Side-chain recognition between a minibinder and a Pseudomonadota protein

The target is a large polyvalent protein-associated domain-containing protein from Pseudomonadota, possibly just one domain of it. Its site is mostly helical, with leucines and a methionine set among charged side chains.

Target sequence: MKGNELGRYKDIKELRLKAKLYALNFTGQKFSNIETGNEIAVAMSGVKHTIAGAGEDLIKTIPAIPELIKTAKLFEKKTDKHGDVNSLGVEIYQAKLNIAGKEKEIVMTVKHWKDGRRYYDHGYMK

Starting 65-residue minibinder: MSSFFRARPDGNREFLAELFREILEYFKNQGMPPEDIAQFREAAAQGDLKELIEFMKEAFSRRDQ

All structures and binding effects described here are predicted by a model, and none is an experimental observation. Each design is made from, and compared with, the best one so far, called the template. Replaced residues belong to the binder, and the partners they touch belong to the target.

1. The first design combines Ala7→Phe, Leu52→Phe and Ile53→Val. Of the old residues only Ile53, in helix 3, has a steady partner, target Leu24. The design is predicted to bind worse. Val53 touches Leu21 and Leu24, and neither phenylalanine settles on the target; these contacts do not explain the loss.

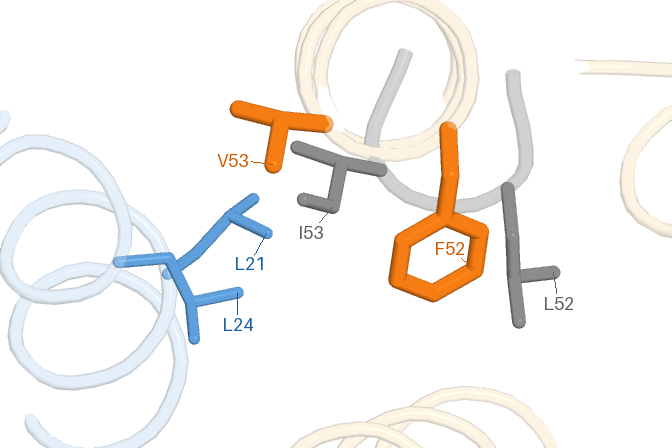
Ile53→Val and Leu52→Phe beside target Leu21 and Leu24, with old side chains gray, new ones orange and target residues blue. Here and below, any dashes link polar atoms that lie close in one sampled model; the text follows the consensus of the predictions, so the two can differ.

2. Asn12→His, Met56→Phe and Phe60→Asp come next. Loop residue Asn12 touches target Leu24 and hydrogen-bonds to Thr27; in helix 3, Met56 meets Leu21 and Phe60 covers Glu14, Leu17, Lys18 and Leu21. The set is predicted to diminish binding greatly. The binder shifts, His12 only grazes Leu24, and Phe56 meets Lys18 and Leu21. Asp60 pairs with Lys18 but lies near Glu14, probably a poor exchange for broad aromatic packing.

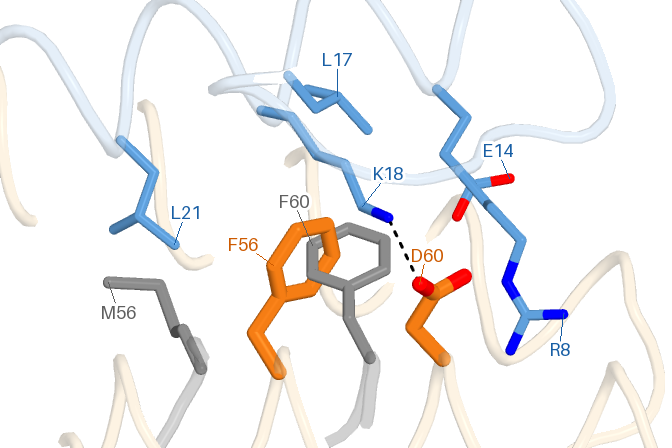
Phe60→Asp and Met56→Phe with target Glu14, Leu17, Lys18 and Leu21.

3. Gly11→Asp alters a loop residue without a steady partner. Arg63→Leu removes a helix 3 arginine that forms a salt bridge with target Glu14 but lies against Lys10 and near Lys18. Predicted to bind better, this design becomes the template. Leu63 makes a backbone hydrogen bond with Lys10, and binder Leu16 gains Leu24. Relief of charge repulsion may outweigh the lost bridge.

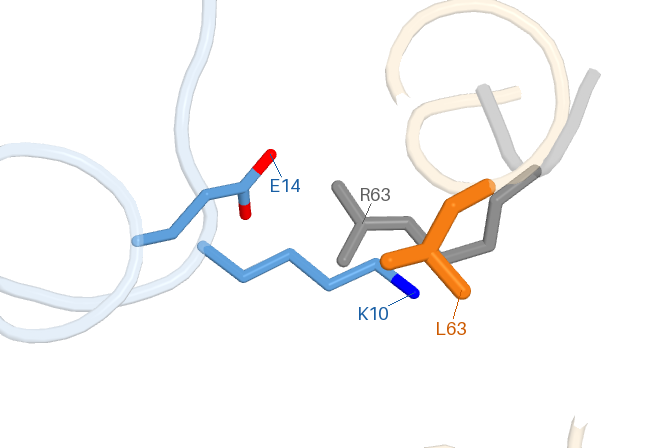
Arg63→Leu with target Lys10 and Glu14.

4. Arg6→Leu and Arg8→Gly remove loop charges near target Lys111 and Arg117. In helix 1, Glu22→Gln alters the salt-bridge partner of Lys20, and Tyr26→His changes a ring that lies across Asp11, Lys13, Glu14 and Leu17, hydrogen-bonding to both acids. Together they are expected to hurt badly. In a shifted pose, His26 keeps only Glu14 and Leu17, and the bridges to Lys20 and Lys48 disappear. Losing these polar links together is the likely cost.

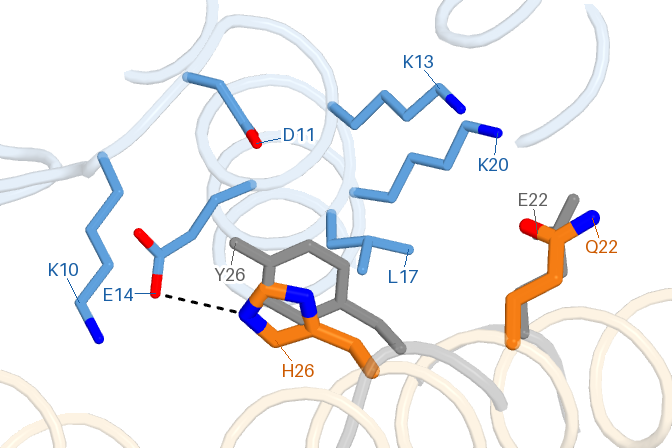
Tyr26→His and Glu22→Gln with target Asp11, Lys13, Glu14, Leu17 and Lys20.

5. Helix 1 receives Phe15→Thr, Leu16→Met, Leu19→Trp and, again, Tyr26→His. Phe15 rests on target Met44, Ser45 and Lys48, Leu16 on Leu24, and Leu19 on Lys20 and Leu24. Predicted binding is about the same, and the template stays. The binder shifts, Thr15 and Met16 touch Met44, and Trp19 extends its reach to Met44, Val47 and Lys48. The large indole may make up for the smaller residues at 15 and 26.

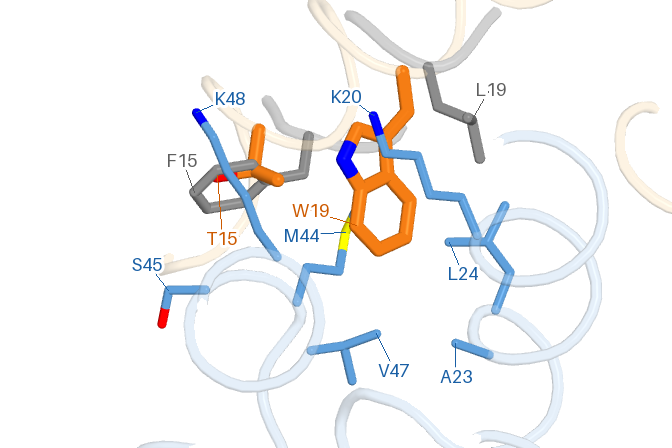
Leu19→Trp and Phe15→Thr with target Lys20, Leu24, Met44, Val47 and Lys48.

6. Ala7→Lys and Asn12→Leu change the loop, where Ala7 grazes target Ala43 and Asn12, in this template, hydrogen-bonds to the backbone of Met44. The pair is predicted to diminish binding. The pose shifts and Lys7 bonds to Ser45, while Leu12 hardly reaches Leu24. The loop may miss the asparagine amide, whose hydrogen bonding leucine cannot supply.

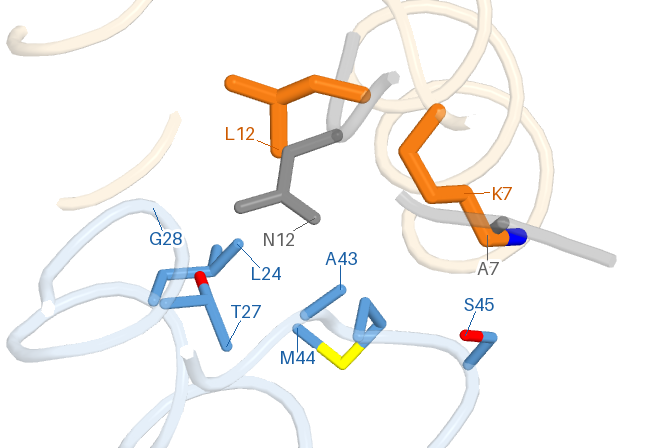
Asn12→Leu and Ala7→Lys with target Leu24, Ala43, Met44 and Ser45.

7. Phe4→Glu, Phe20→Leu and Leu52→Phe fall in the loop, helix 1 and helix 3, at residues with no steady partner. They are predicted to boost binding and are carried forward. Glu4 and Leu20 stay off the interface, but Phe52 now lies on target Leu21 and Leu24, while binder Leu19 gains Leu21 and binder Leu49 gains Leu24. Fuller burial of these leucines is a plausible cause. Phe52 made no such contact in design 1, so its surroundings seem to matter.

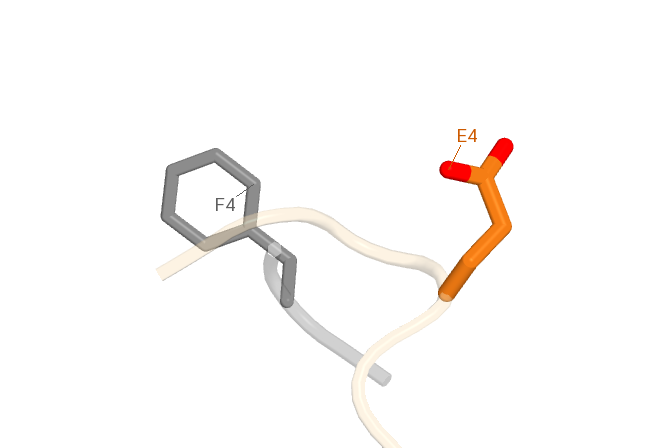
Phe4→Glu, with the old binder laid onto the new pose and no target residue close enough to draw.

8. Glu22→Asp shortens the acid paired with target Lys20, and Met56→Tyr enlarges a residue resting on Leu21. The design is predicted to bind worse. Tyr56 still meets Leu21, but Asp22 only brushes Leu17 and Lys20. Aspartate appears too short for the salt bridge, although the tyrosine's bulk may also contribute.

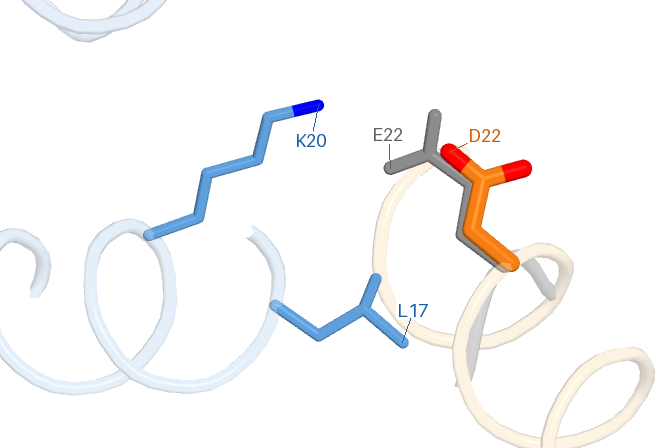
Glu22→Asp with target Leu17 and Lys20.

9. Ile23→Glu in helix 1 and Leu49→Ala in helix 3 replace residues that touch target Leu17 and Leu24, respectively. The pair is expected to hurt severely. The binder cannot be placed reliably, so its new contacts are unknown. A charge facing one leucine and less cover for the other would plausibly undermine the nonpolar center.

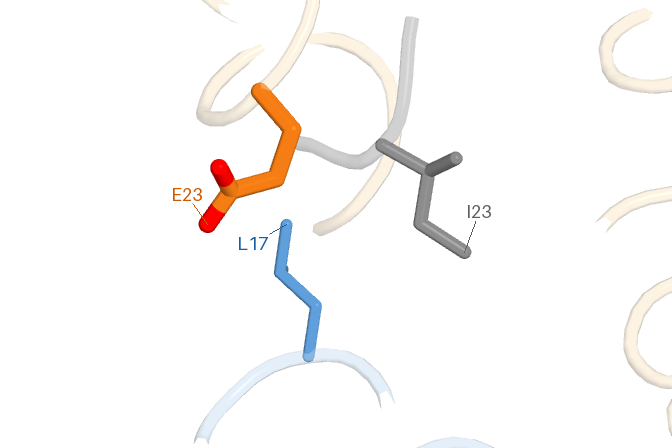
Ile23→Glu beside target Leu17, with the variant laid onto the template's pose.

10. Glu14→Leu and Glu25→Gly in binder helix 1 and Ala45→Glu in helix 2 alter residues without steady partners, while Met56→Leu alters one resting on target Leu21. The combination is expected to help and becomes the template. Leu56 keeps Leu21, and the other three remain off the interface. The binder's loop loses both a hydrogen bond to Tyr119 and a like-charge approach to Arg117. Leucine may fit more snugly than flexible methionine, but no replacement is isolated.

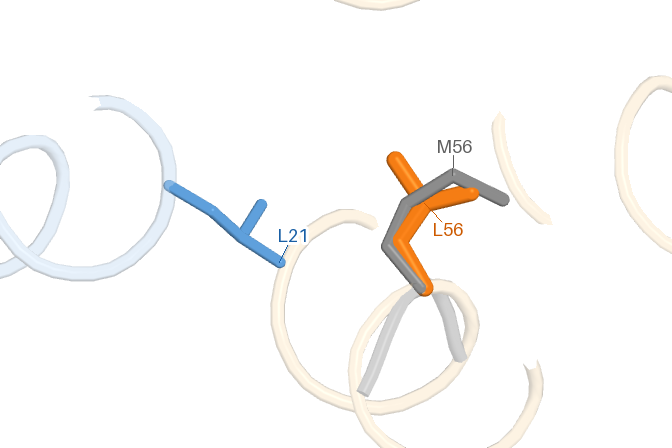
Met56→Leu with target Leu21.

11. This design carries Ile23→Tyr, Lys57→Ile and Phe60→Tyr. Ile23 touches target Leu17, Lys57 grazes Leu21, and Phe60 spans both leucines, Glu14 and Lys18. It is predicted to bind far worse. The binder docks differently, with Tyr23 bonded to the Lys13 backbone, Tyr60 over by Lys10 and Asp11, and Ile57 on Leu17, Lys18 and Leu21. The original arrangement probably cannot accommodate the larger, more polar tyrosines.

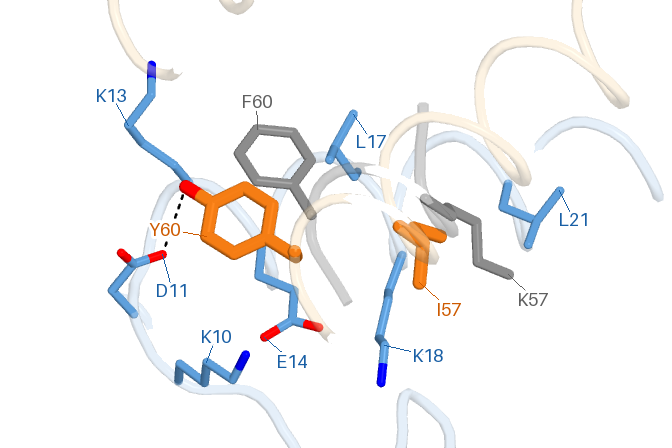
Phe60→Tyr and Lys57→Ile with target Lys10, Asp11, Leu17, Lys18 and Leu21, the old binder laid onto the new pose.

12. Tyr26→Trp accompanies Ile53→Val, Lys57→Tyr and Asp64→Lys. Tyr26 bonds to target Asp11 and Glu14; Ile53 touches Leu21, Leu24 and Asn25; Lys57 grazes Leu21; and Asp64 pairs with Lys18 near Glu14. The set is predicted to diminish binding sharply, and no dependable pose emerges. Losing the tyrosine hydroxyl and reversing a salt-bridge charge are both possible causes.

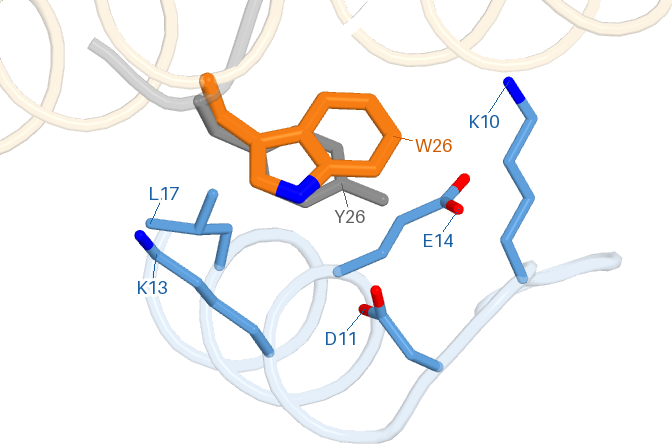
Tyr26→Trp with target Asp11, Lys13, Glu14 and Leu17.

13. The replacements are Asp10→Glu, Tyr26→Lys, Leu49→Ile and Leu56→Tyr. Loop residue Asp10 brushes target Gly28, Tyr26 holds the two acids, and Leu49 and Leu56 meet Leu24 and Leu21. The design is predicted to bind much worse, and its placement is uncertain. Although lysine complements acids, it presumably cannot reproduce the ring's flat packing. Tyr56, also present in design 8, may add to the loss.

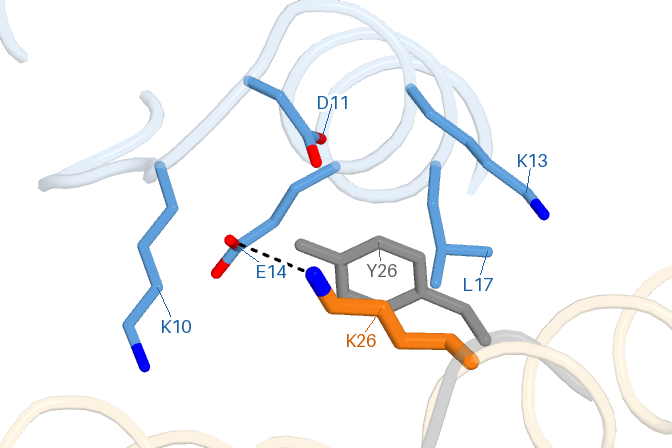
Tyr26→Lys with target Asp11, Lys13, Glu14 and Leu17.

14. Arg41→Glu in helix 2 and Glu54→Arg in helix 3 reverse two charges that have no steady target partner. They are expected to hurt greatly. Neither new residue engages the target, yet binder Leu16, Leu19 and Leu49 all lose target Leu24. Direct contacts offer no explanation; the reversals may disturb how the binder's helices sit together.

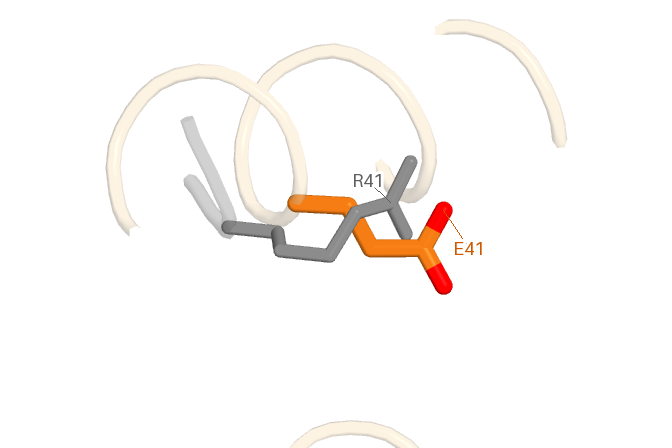
Arg41→Glu, with no target residue close enough to draw.

15. Phe15→Tyr, Ile23→Val, Leu49→Phe and Phe60→Gln span the interface. The old residues cover, in order, the target's Met44 patch, Leu17, Leu24 and the helix face from Glu14 to Leu21. The design is predicted to bind far worse. Tyr15 and Val23 keep their partners in a shifted pose, but Phe49 has none, Gln60 retains only Lys18 and Leu21, and binder Tyr26 loses Asp11 and Lys13. Thinner packing by helix 3 is a likely cause.

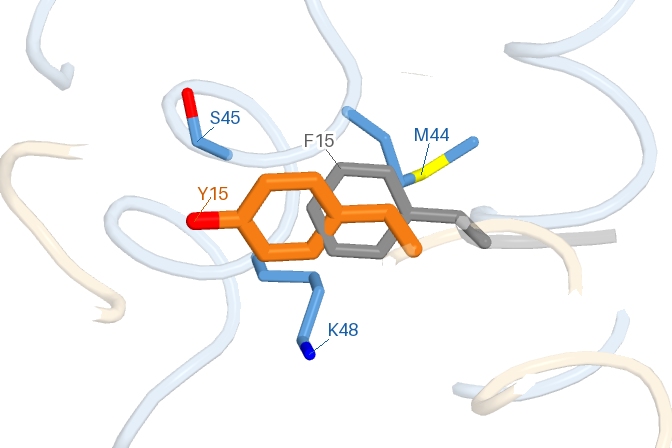
Phe15→Tyr with target Met44, Ser45 and Lys48.

16. Ile23→Ala and Phe60→Tyr alter two residues that share target Leu17, and Leu49→Ile alters one on Leu24. The three are predicted to diminish binding steeply, leaving no trustworthy pose. Alanine may leave a gap over Leu17, although the hydroxyl at 60 or the different branching at 49 could also interfere.

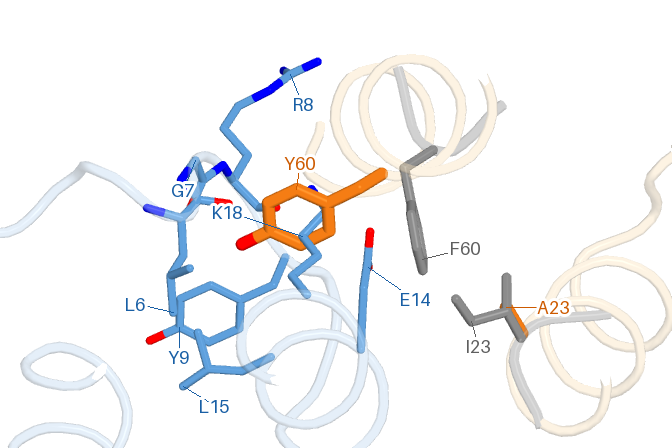
Phe60→Tyr and Ile23→Ala with target Arg8, Tyr9, Glu14, Leu15 and Lys18, the variant laid onto the template's pose.

17. Asp10→Glu, Gln30→Asn, Glu45→Arg and Lys57→Ser come together. Asp10 grazes target Gly28, Gln30 brushes Lys10 and Asp11, Lys57 just reaches Leu21, and Glu45 has no partner. The design is predicted to bind about equally well, so the template stays. The pose shifts and binder Ile23 gains Leu21; Ser57 skims that leucine, and the other new residues make no steady contact. These peripheral positions seem to contribute little.

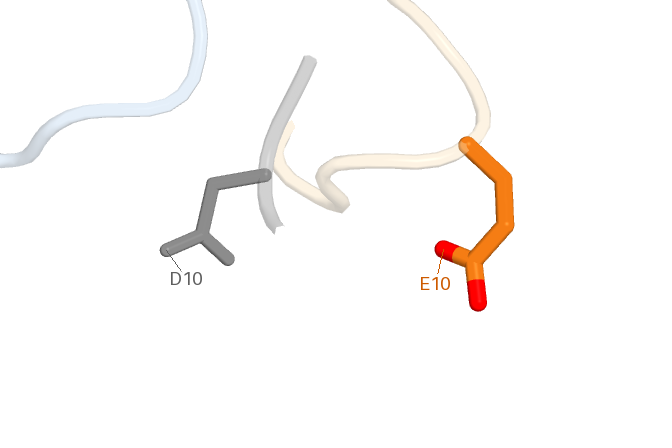
Asp10→Glu, with the old binder laid onto the new pose and no target residue near enough to show.

The best overall is design 10, which is predicted to bind far better than the start. It carries Gly11→Asp and Arg63→Leu from design 3; Phe4→Glu, Phe20→Leu and Leu52→Phe from design 7; and its own Glu14→Leu, Glu25→Gly, Ala45→Glu and Met56→Leu.

Final sequence: MSSEFRARPDDNRLFLAELLREILGYFKNQGMPPEDIAQFREAAEQGDLKEFIEFLKEAFSRLDQ

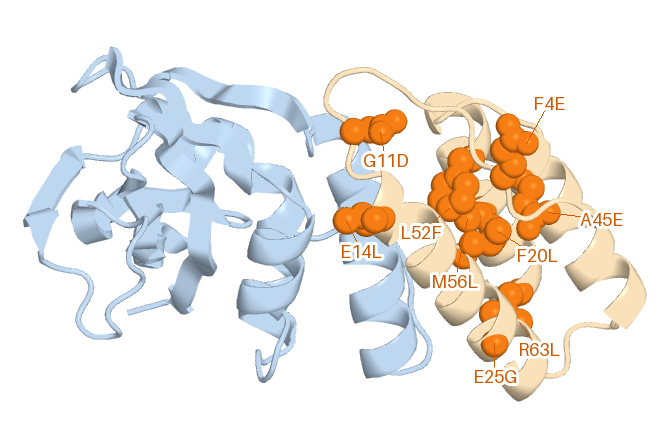
The final complex, with the target pale blue, the binder pale orange and side chains that differ from the start as orange spheres.

The predictions favor a binder that covers target Leu17, Leu21 and Leu24 with nonpolar side chains from two helices. Helix 1 supplies Leu16, Leu19 and Ile23, and helix 3 supplies Leu49, Phe52, Ile53, Leu56 and Phe60. The target's Met44 patch suits an aromatic ring, provided by binder Phe15 or perhaps by tryptophan at 19.

Around this center, they favor binder Tyr26 against target Asp11 and Glu14, and the binder acids Glu18, Glu22 and Asp64 opposite target Lys48, Lys20 and Lys18. A neutral residue seems preferable to arginine at binder position 63.

They disfavor designs that replace binder Ile23, Leu49 or Phe60, put lysine or tryptophan at 26, place an aromatic ring at 56, shorten Glu22 or Ile53, or give up Asn12. Reversing the charges at 41 and 54 together is also disfavored, although neither residue steadily touches the target. Because every design combines replacements, each preference for a single position remains an inference.